# Side-chain replacements in a nanobody modelled against a Corynebacterium alkylhydroperoxidase

The site on this Corynebacterium alkylhydroperoxidase is largely helical and sets aromatic rings and methionines beside a run of acidic side chains. A binder must cover the nonpolar surface while accommodating carboxylates that are costly to remove from water. All structures and binding effects described here come from computational prediction, with no laboratory measurement behind them.

Target sequence: MSIETSKTFQAAMMAADVASRGLSTRERLIVQITASRINGCTYCIDMHTEEAEDEGIDIAPVDAREELIVRFTEMGTRLADGADDAPIDEALSVLGEEDTANLIAAVAVINAWNRVGRLAGGCSSC

Starting nanobody (VHH): DVQLQASGGGSVQAGGSLRLSCVASQNVSSFPLLGWYRQVPGSQRERVALIFLFLPKYAGSVEGRFTISRDNAKNSIYLQMNNLKPEDSAVYYCRAEDKSDYWGQGTQVTVSS

Predicted complex (target, then binder):
């Protein structure tokens, strides 16, 4: 059973989702699936895995750029005390400012969806 | 146990419209994933449209022509299909997912040239 958030919040989340699509489809799916696995959003994992299959995309990282995207996403998702911020400097150097900004947006937005999916969709007794 | 009943299929000429309905035995707001899938004989079932909580998403082949929606008061989800093409001919199945996965019985859509 899911809990309905406010209409204003829903509209803002949908706008943020559209605004966070600056990466290629492949790179976006890498971010979305990596973060969703870490956050345990089963609905998010299933939805994005189906999308990858529909597009014929195997999201296993195949080069140093994609490995960095995975590490950046892991760091940006966990945000634990003492987390290694090295991927941030590395992203600026390897991806450049525009792609790093797109990566930040993608990480932030999928993490928000993971929280909404877990919190709003997880109530078994509602 | 959740039961889903799909209806609204039929025959229509290319360029026409149909609206599919799916009535649930429980409140549709209970399901984080709601969707419509379609299947042509001999092929795998393909995703047409879904709602993740409040976010609709569409297959590229139907984007701009189809609209998924729900009416919580009527425990229903809908698929409005406009500008239908012969390639849209299939059995359409509604789906609802929480911890379990529930499917409607299907409704046939036939689009003639």
């Amino acid at each position: 059973m899911s809990i309905e958030t406010s209409k204003t919040f829903q509209a803002a989340m949908m706008a943020a989702d559209v605004a966070s699509r600056g990466l290629s489809t492949r790179e976006r799916l890498i971010v979305q699936i990596t973060a969703s696995r870490i956050n345990g959003c089963t609905y998010c994992i299933d939805m994005h895995t189906e999308e990858a299959e529909d597009e014929g995309i195997d999201i296993a990282p195949v080069d140093a750029r994609e490995e960095l995207i995975v590490r950046f996403t892991e760091m940006g998702t966990r945000l634990a005390d003492g987390a290694d911020d090295a991927p941030i400097d590395e992203a600026l150097s390897v991806l450049g400012e525009e792609d790093t900004a797109n990566l930040i947006a993608a990480v932030a937005v999928i993490n928000a969806w993971n929280r909404v999916g877990r919190l709003a969709g997880g109530c078994s007794s509602c | 146990d959740v039961q889903l009943q799909a209806s609204g299929g039929g025959s229509v000429q290319a360029g026409g419209s149909l609206r599919l309905s799916c009535v649930a035995s429980q409140n549709v707001s209970s399901f984080p994933l709601l969707g419509w899938y379609r299947q042509v004989p001999g092929s795998q079932r393909e995703r047409v449209a879904l709602i993740f909580l409040f976010l609709p998403k569409y297959a590229g082949s139907v984007e701009g022509r189809f609209t998924i929606s729900r009416d919580n008061a009527k425990n229903s989800i809908y698929l409005q299909m406009n500008n239908l093409k012969p390639e849209d001919s299939a059995v359409y199945y509604c789906r609802a997912e929480d911890k379990s996965d529930y499917w409607g019985q299907g409704t046939q859509v036939t689009v003639s040239s």

Residues are numbered sequentially along each chain, without an antibody numbering scheme. Initially, the binder's CDR2 lies against target M47, W113 and their neighbours, CDR1 meets target Y43 and the N-terminus, and binder Y37, R47 and R95 engage target E50. Each round modifies the parent, the best design so far.

## Round 1: L50V, F54Y and L55Y

Together, these CDR2 replacements are predicted to be unfavorable. In the parent, binder L50 touches target M47, F54 lies against Q10, M13, M14 and W113, and L55 also meets W113. The variant cannot be placed reliably, so the loss cannot be traced to any one side chain.

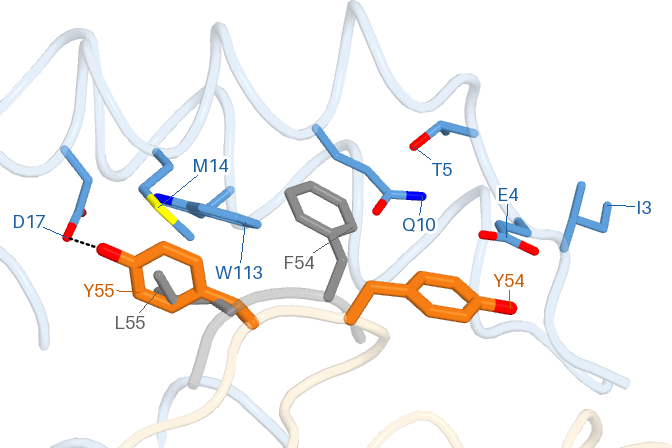
Binder F54Y and L55Y near target Q10, M14 and W113, with old side chains gray, new ones orange and target residues blue. In every panel, a dashed line is a polar contact in that particular model; some don't hold up in repeat predictions, and the text doesn't count them.

## Round 2: L55R and D98N

The predicted outcome of L55R with D98N is a large loss of binding. The parent's L55 rests on target W113, and the backbone of its D98, in CDR3, hydrogen-bonds to target Y43. No dependable complex emerges to show what becomes of either contact.

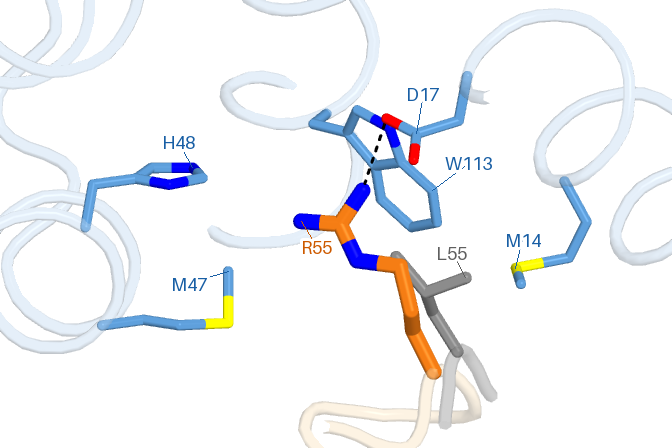
Binder L55R near target M14, D17 and W113.

## Round 3: L55E

The L55E variant seems, in the model, to bind far less strongly than the parent. Its binding geometry is uncertain. The replacement puts a carboxylate where leucine covers target W113, near the acidic D17, so charge repulsion is a plausible cause.

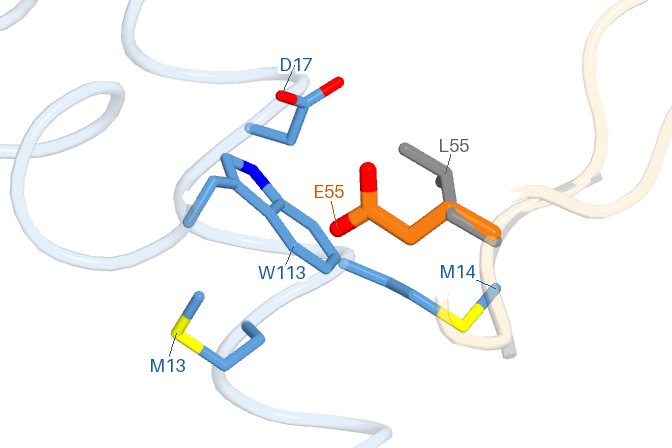
Binder L55E, overlaid on the parent's pose, near target M14, D17 and W113.

## Round 4: L33W and E97R

L33W with E97R is computed to enhance affinity. In CDR1, leucine 33 touches only target Y43, whereas tryptophan extends across Y43, D46, M47 and E50. In CDR3, glutamate 97 sits close to the like-charged target D46, whereas arginine forms a salt bridge with it.

Broader coverage and charge complementarity probably outweigh the loss of a few contacts elsewhere, although their shares cannot be separated. Both replacements are carried forward.

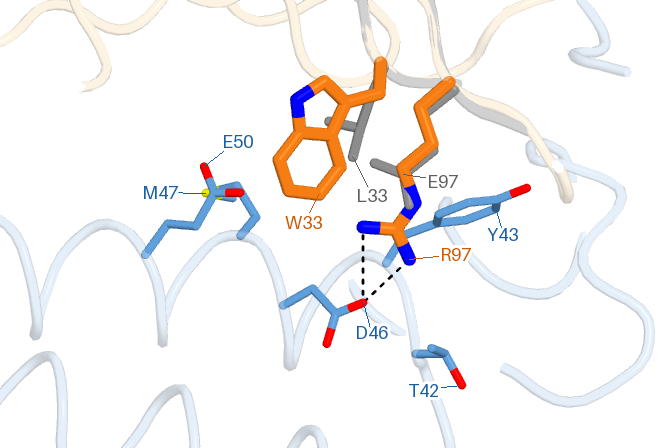
Binder L33W and E97R near target Y43, D46, M47 and E50.

## Round 5: P32I and L53K

There is reason to expect that P32I with L53K makes binding much weaker. Binder P32 normally meets target Y43, while L53 lies on W113, V116 and G117. The variant has no trustworthy placement. Losing proline's rigidity or bringing a charge onto nonpolar surface could each be responsible.

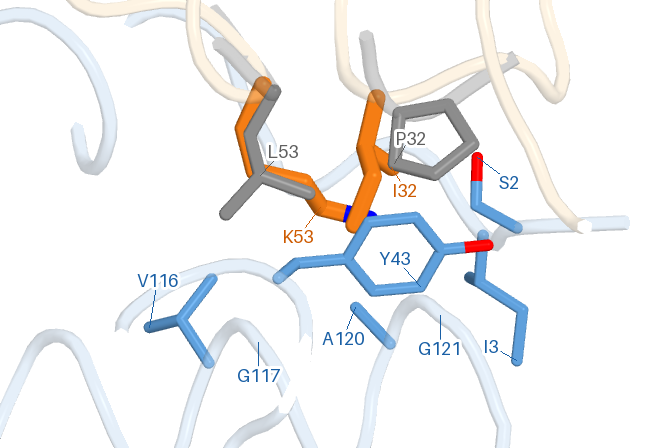
Binder P32I and L53K near target Y43, V116, G117 and A120.

## Round 6: F54Y, L55I and D98N

For this triple replacement, the prediction is improved binding. The more polar Y54 leaves the patch formed by target Q10, M13, M14 and W113 and contacts E4. I55 takes over that patch, of which leucine reached only M14 and W113. N98 only grazes target Y43, where D98 made a backbone hydrogen bond.

The gain may reflect this rearrangement of CDR2, but no replacement is isolated. All three enter the parent, including two that appeared earlier in unfavorable combinations.

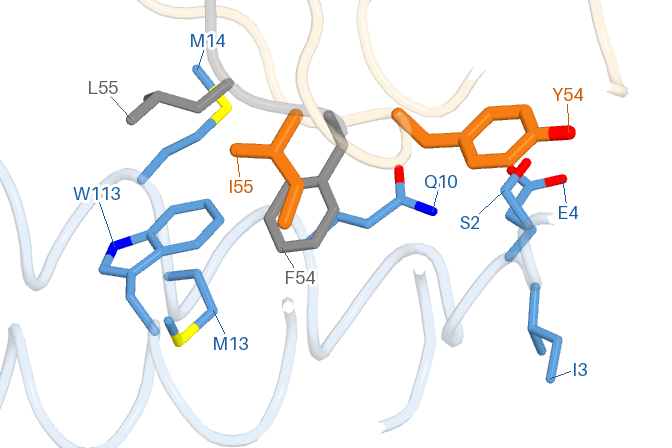
Binder F54Y and L55I near target E4, Q10, M13, M14 and W113.

## Round 7: R95V and N98I

R95V with N98I is predicted to be strongly unfavorable. Valine gives up the salt bridge from binder R95 to target E50 and finds no lasting contact. I98 makes a backbone hydrogen bond to target Y43, but binder R97 fits less closely against D46. The missing charge pair is the likeliest explanation.

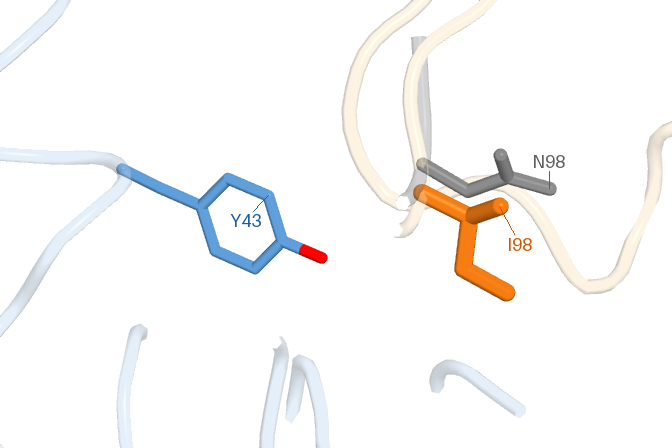
Binder N98I beside target Y43.

## Round 8: F52L, L53K and R95K

The computed outcome of these replacements is a severe loss of binding. In the parent, F52 contacts target Y43, M47, W113 and G117, L53 covers V116, A120 and G121, and R95 pairs with E50. Lysine keeps the charge at 95, yet the complex is too uncertain to show whether that pairing survives.

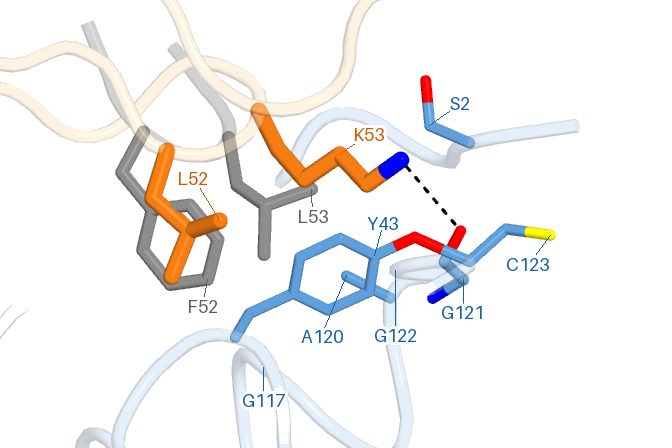
Binder F52L and L53K near target Y43, G117, A120 and G121.

## Round 9: P32S

The P32S variant is modelled as binding far less strongly than the parent. Proline touches target S2 and Y43, and serine retains only Y43. So small a contact change hardly explains the effect, which suggests that proline also holds CDR1 in a useful shape.

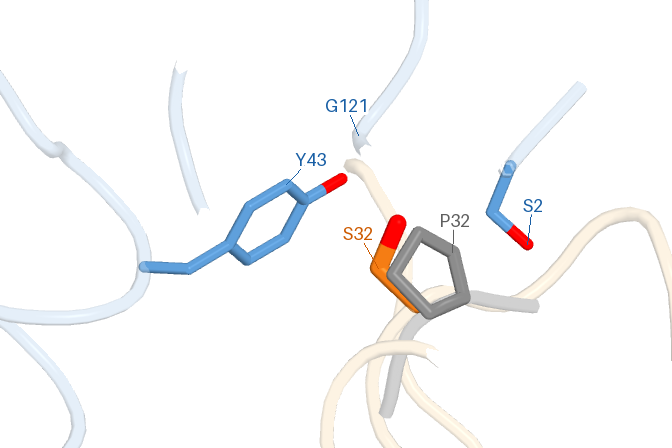
Binder P32S near target S2, Y43 and G121.

## Round 10: F52L

F52L alone is predicted to be affinity-neutral, and the parent is kept. Leucine preserves contact with target Y43 and M47 but does not reach W113 or G117. A smaller hydrophobic group evidently suffices, which points to L53K, R95K or the combination as the source of the loss in round 8.

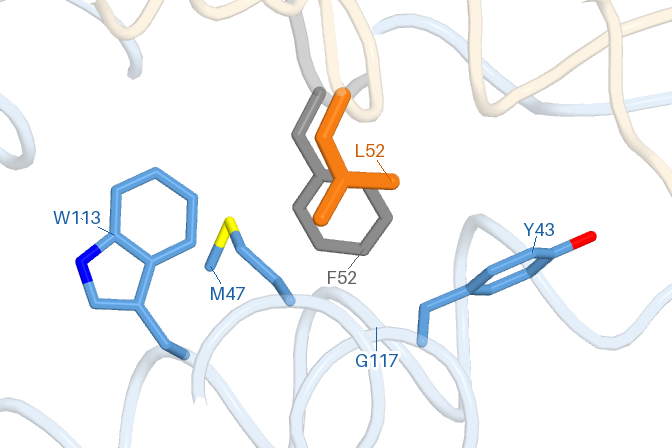
Binder F52L near target Y43, M47, W113 and G117.

## Round 11: I55N

I55N is expected to make binding stronger. Isoleucine touches target Q10, M13, M14 and W113, while asparagine keeps only W113, and binder R97 gains contact with target Y43. These contacts do not readily explain the gain, although a small neutral amide may suit a position bordering both W113 and D17. N55 is carried forward.

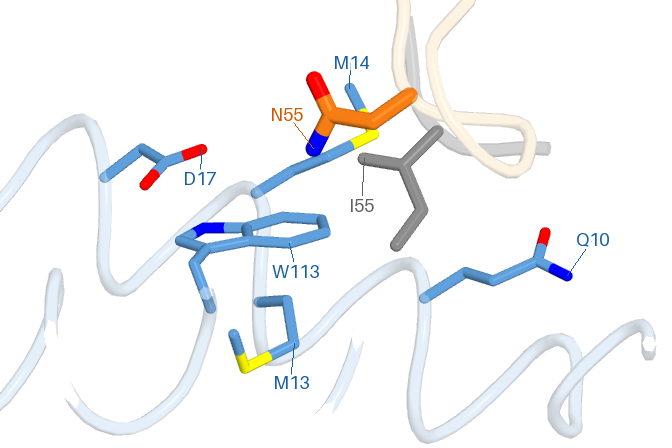
Binder I55N near target Q10, M14, D17 and W113.

## Round 12: S30D

S30D leaves predicted binding essentially unaffected. Serine brushes target M1 and S2, and aspartate brushes only M1. This CDR1 position seems too peripheral for the added charge to matter, and the parent keeps serine.

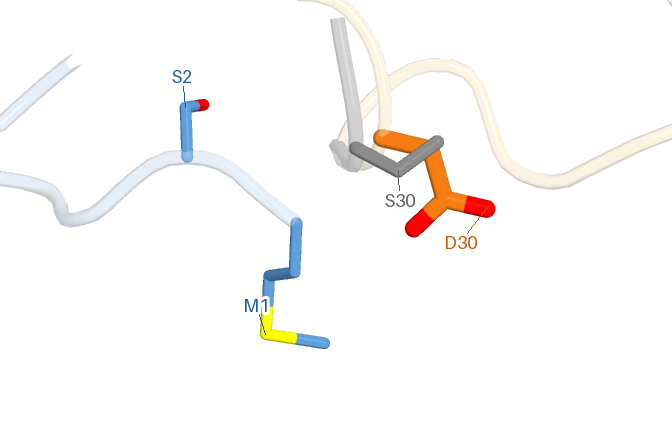
Binder S30D near target M1 and S2.

## Round 13: Y54F, N55R and K57E

This CDR2 combination is computed to be unfavorable. F54 trades tyrosine's contact with target E4 for M13, M14, W113 and V116, keeping Q10. R55 stays on W113 and forms a salt bridge to D17, but approaches the like-charged R21. E57 loses lysine's contact with target M47 and lies near the acidic E51. The two repulsions may outweigh the added contacts.

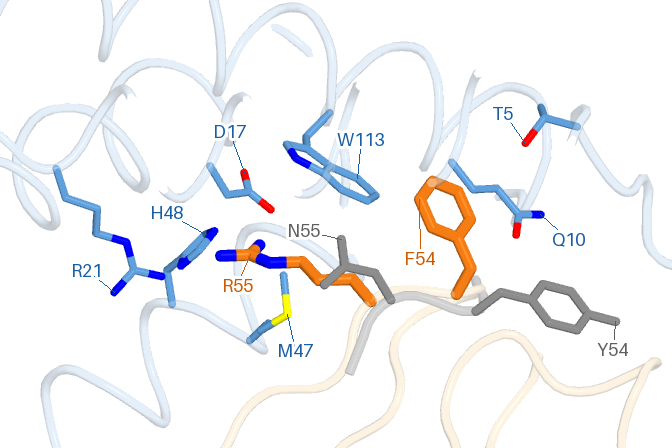
Binder Y54F and N55R near target Q10, D17, R21 and W113.

## Round 14: Y54F, N55R and P56I

The predicted outcome here is no real change in binding, so the parent stands. F54 again moves onto the patch around target W113, and R55 pairs with D17 while touching M47 and W113. I56 loses proline's contact with target M14. Arginine at 55 is therefore tolerable in this setting, and the comparison with round 13 casts suspicion on K57E.

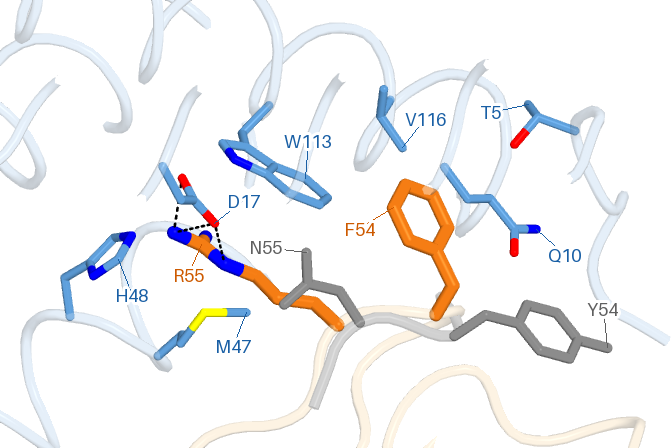
Binder Y54F and N55R near target Q10, D17, M47 and W113.

## Round 15: S30V and N98W

The model suggests that this variant binds less strongly than the parent. V30 rests on target M1, which serine only brushes. W98 also reaches M1 and keeps the backbone hydrogen bond to Y43 that N98 makes in the current parent. Binder P32 loses contact with target G121. The contacts do not clearly explain the decline, but covering a possibly mobile chain end may offer little.

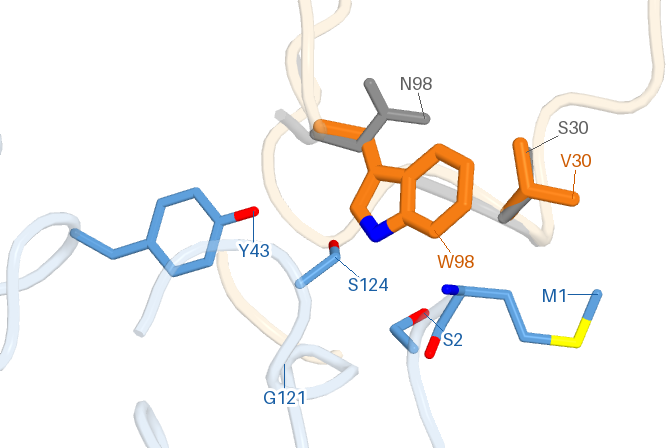
Binder S30V and N98W near target M1, S2 and Y43.

## Round 16: S29G, Y54R and N98R

Together these replacements are predicted to reduce affinity. R54 keeps tyrosine's contacts with target E4 and Q10, adding a salt bridge to E4 and a hydrogen bond to the T5 backbone. However, G29 loses the backbone hydrogen bond to target S2, and R98 loses the one to Y43. The new polar interactions apparently fail to compensate.

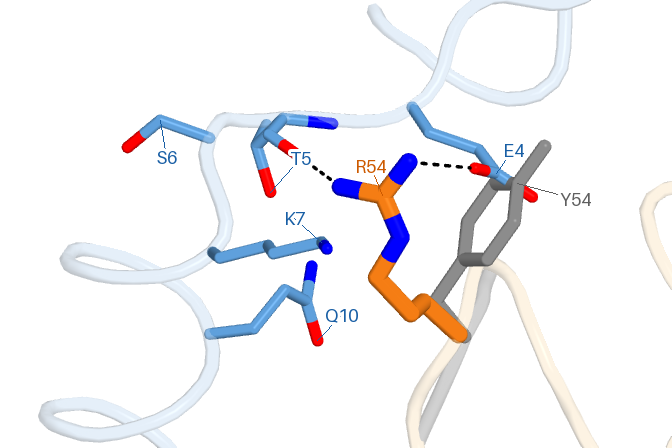
Binder Y54R near target E4, T5 and Q10.

## Round 17: F31L, K57W and R95Y

This combination is expected to make binding much weaker. In the parent, F31 scarcely reaches target S2, K57 lies against M47, and R95 pairs with E50. The variant's position on the target is unresolved. Removing two positive charges that face an acidic helix is a plausible cause.

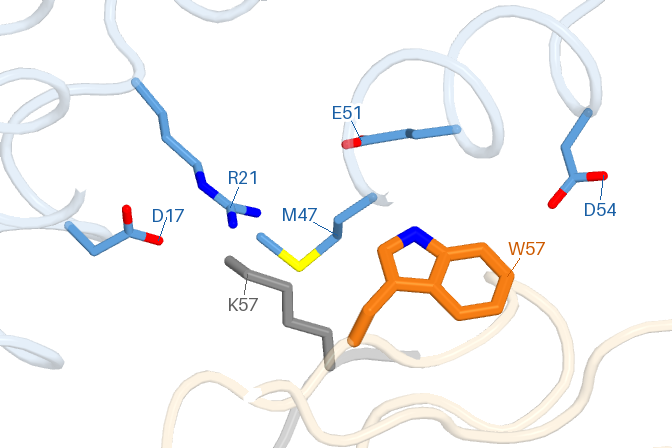
Binder K57W near target M47, E51 and D54.

## Round 18: N55R and K57E

For N55R with K57E, the prediction is much poorer binding. R55 again touches target W113 and pairs with D17 while approaching R21. E57 leaves target M47 and forms a salt bridge to R21, but sits near both D17 and E51. With round 14, this suggests that an acid at 57 is poorly accommodated, although K57E is never tested alone.

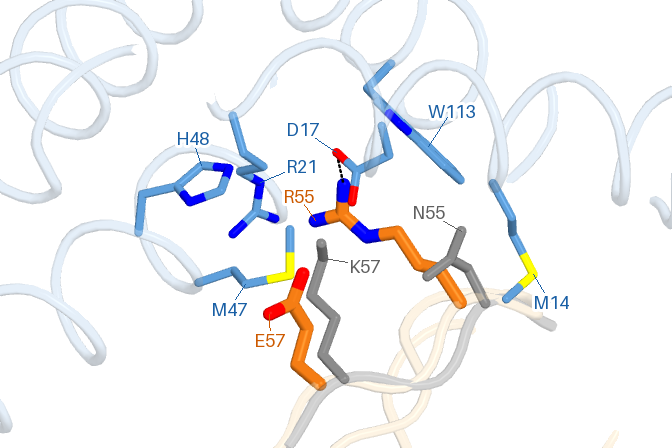
Binder N55R and K57E near target D17, R21, M47 and W113.

## The resulting design

The best design is the variant from round 11, which differs from the start by L33W, F54Y, L55N, E97R and D98N. It is predicted to bind far better than the starting nanobody, with a confidently modelled interface.

Final sequence: DVQLQASGGGSVQAGGSLRLSCVASQNVSSFPWLGWYRQVPGSQRERVALIFLYNPKYAGSVEGRFTISRDNAKNSIYLQMNNLKPEDSAVYYCRARNKSDYWGQGTQVTVSS

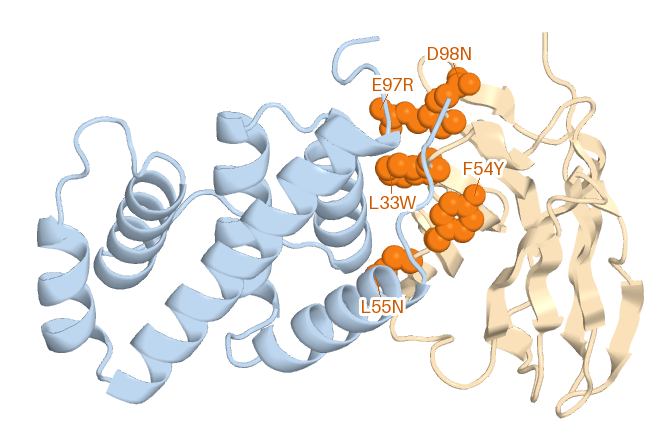
The whole final complex, with the target pale blue, the binder pale orange and side chains that differ from the start as orange spheres.

## What the target asks of a binder

The predictions favor nonpolar cover over target Y43 and M47, flanked by positive charge. A large aromatic at binder position 33 and arginine at 97, facing target D46, are favorable as a pair. Target E50 is held by binder Y37, R47 and R95, and every variant replacing R95 fares much worse, though always alongside other replacements.

The models also favor proline at binder position 32, phenylalanine or leucine at 52, and leucine at 53 against target V116 and A120. Beside target W113, asparagine is preferred to isoleucine at binder position 55, with tyrosine at 54 and lysine at 57 in the best design.

The predictions argue against an acid at binder position 55 and, less directly, against an acid at 57, lysine at 53 and extra hydrophobic bulk toward target M1. Added contacts or salt bridges do not by themselves ensure a predicted gain, especially when they bring like charges together or come at the cost of backbone hydrogen bonds.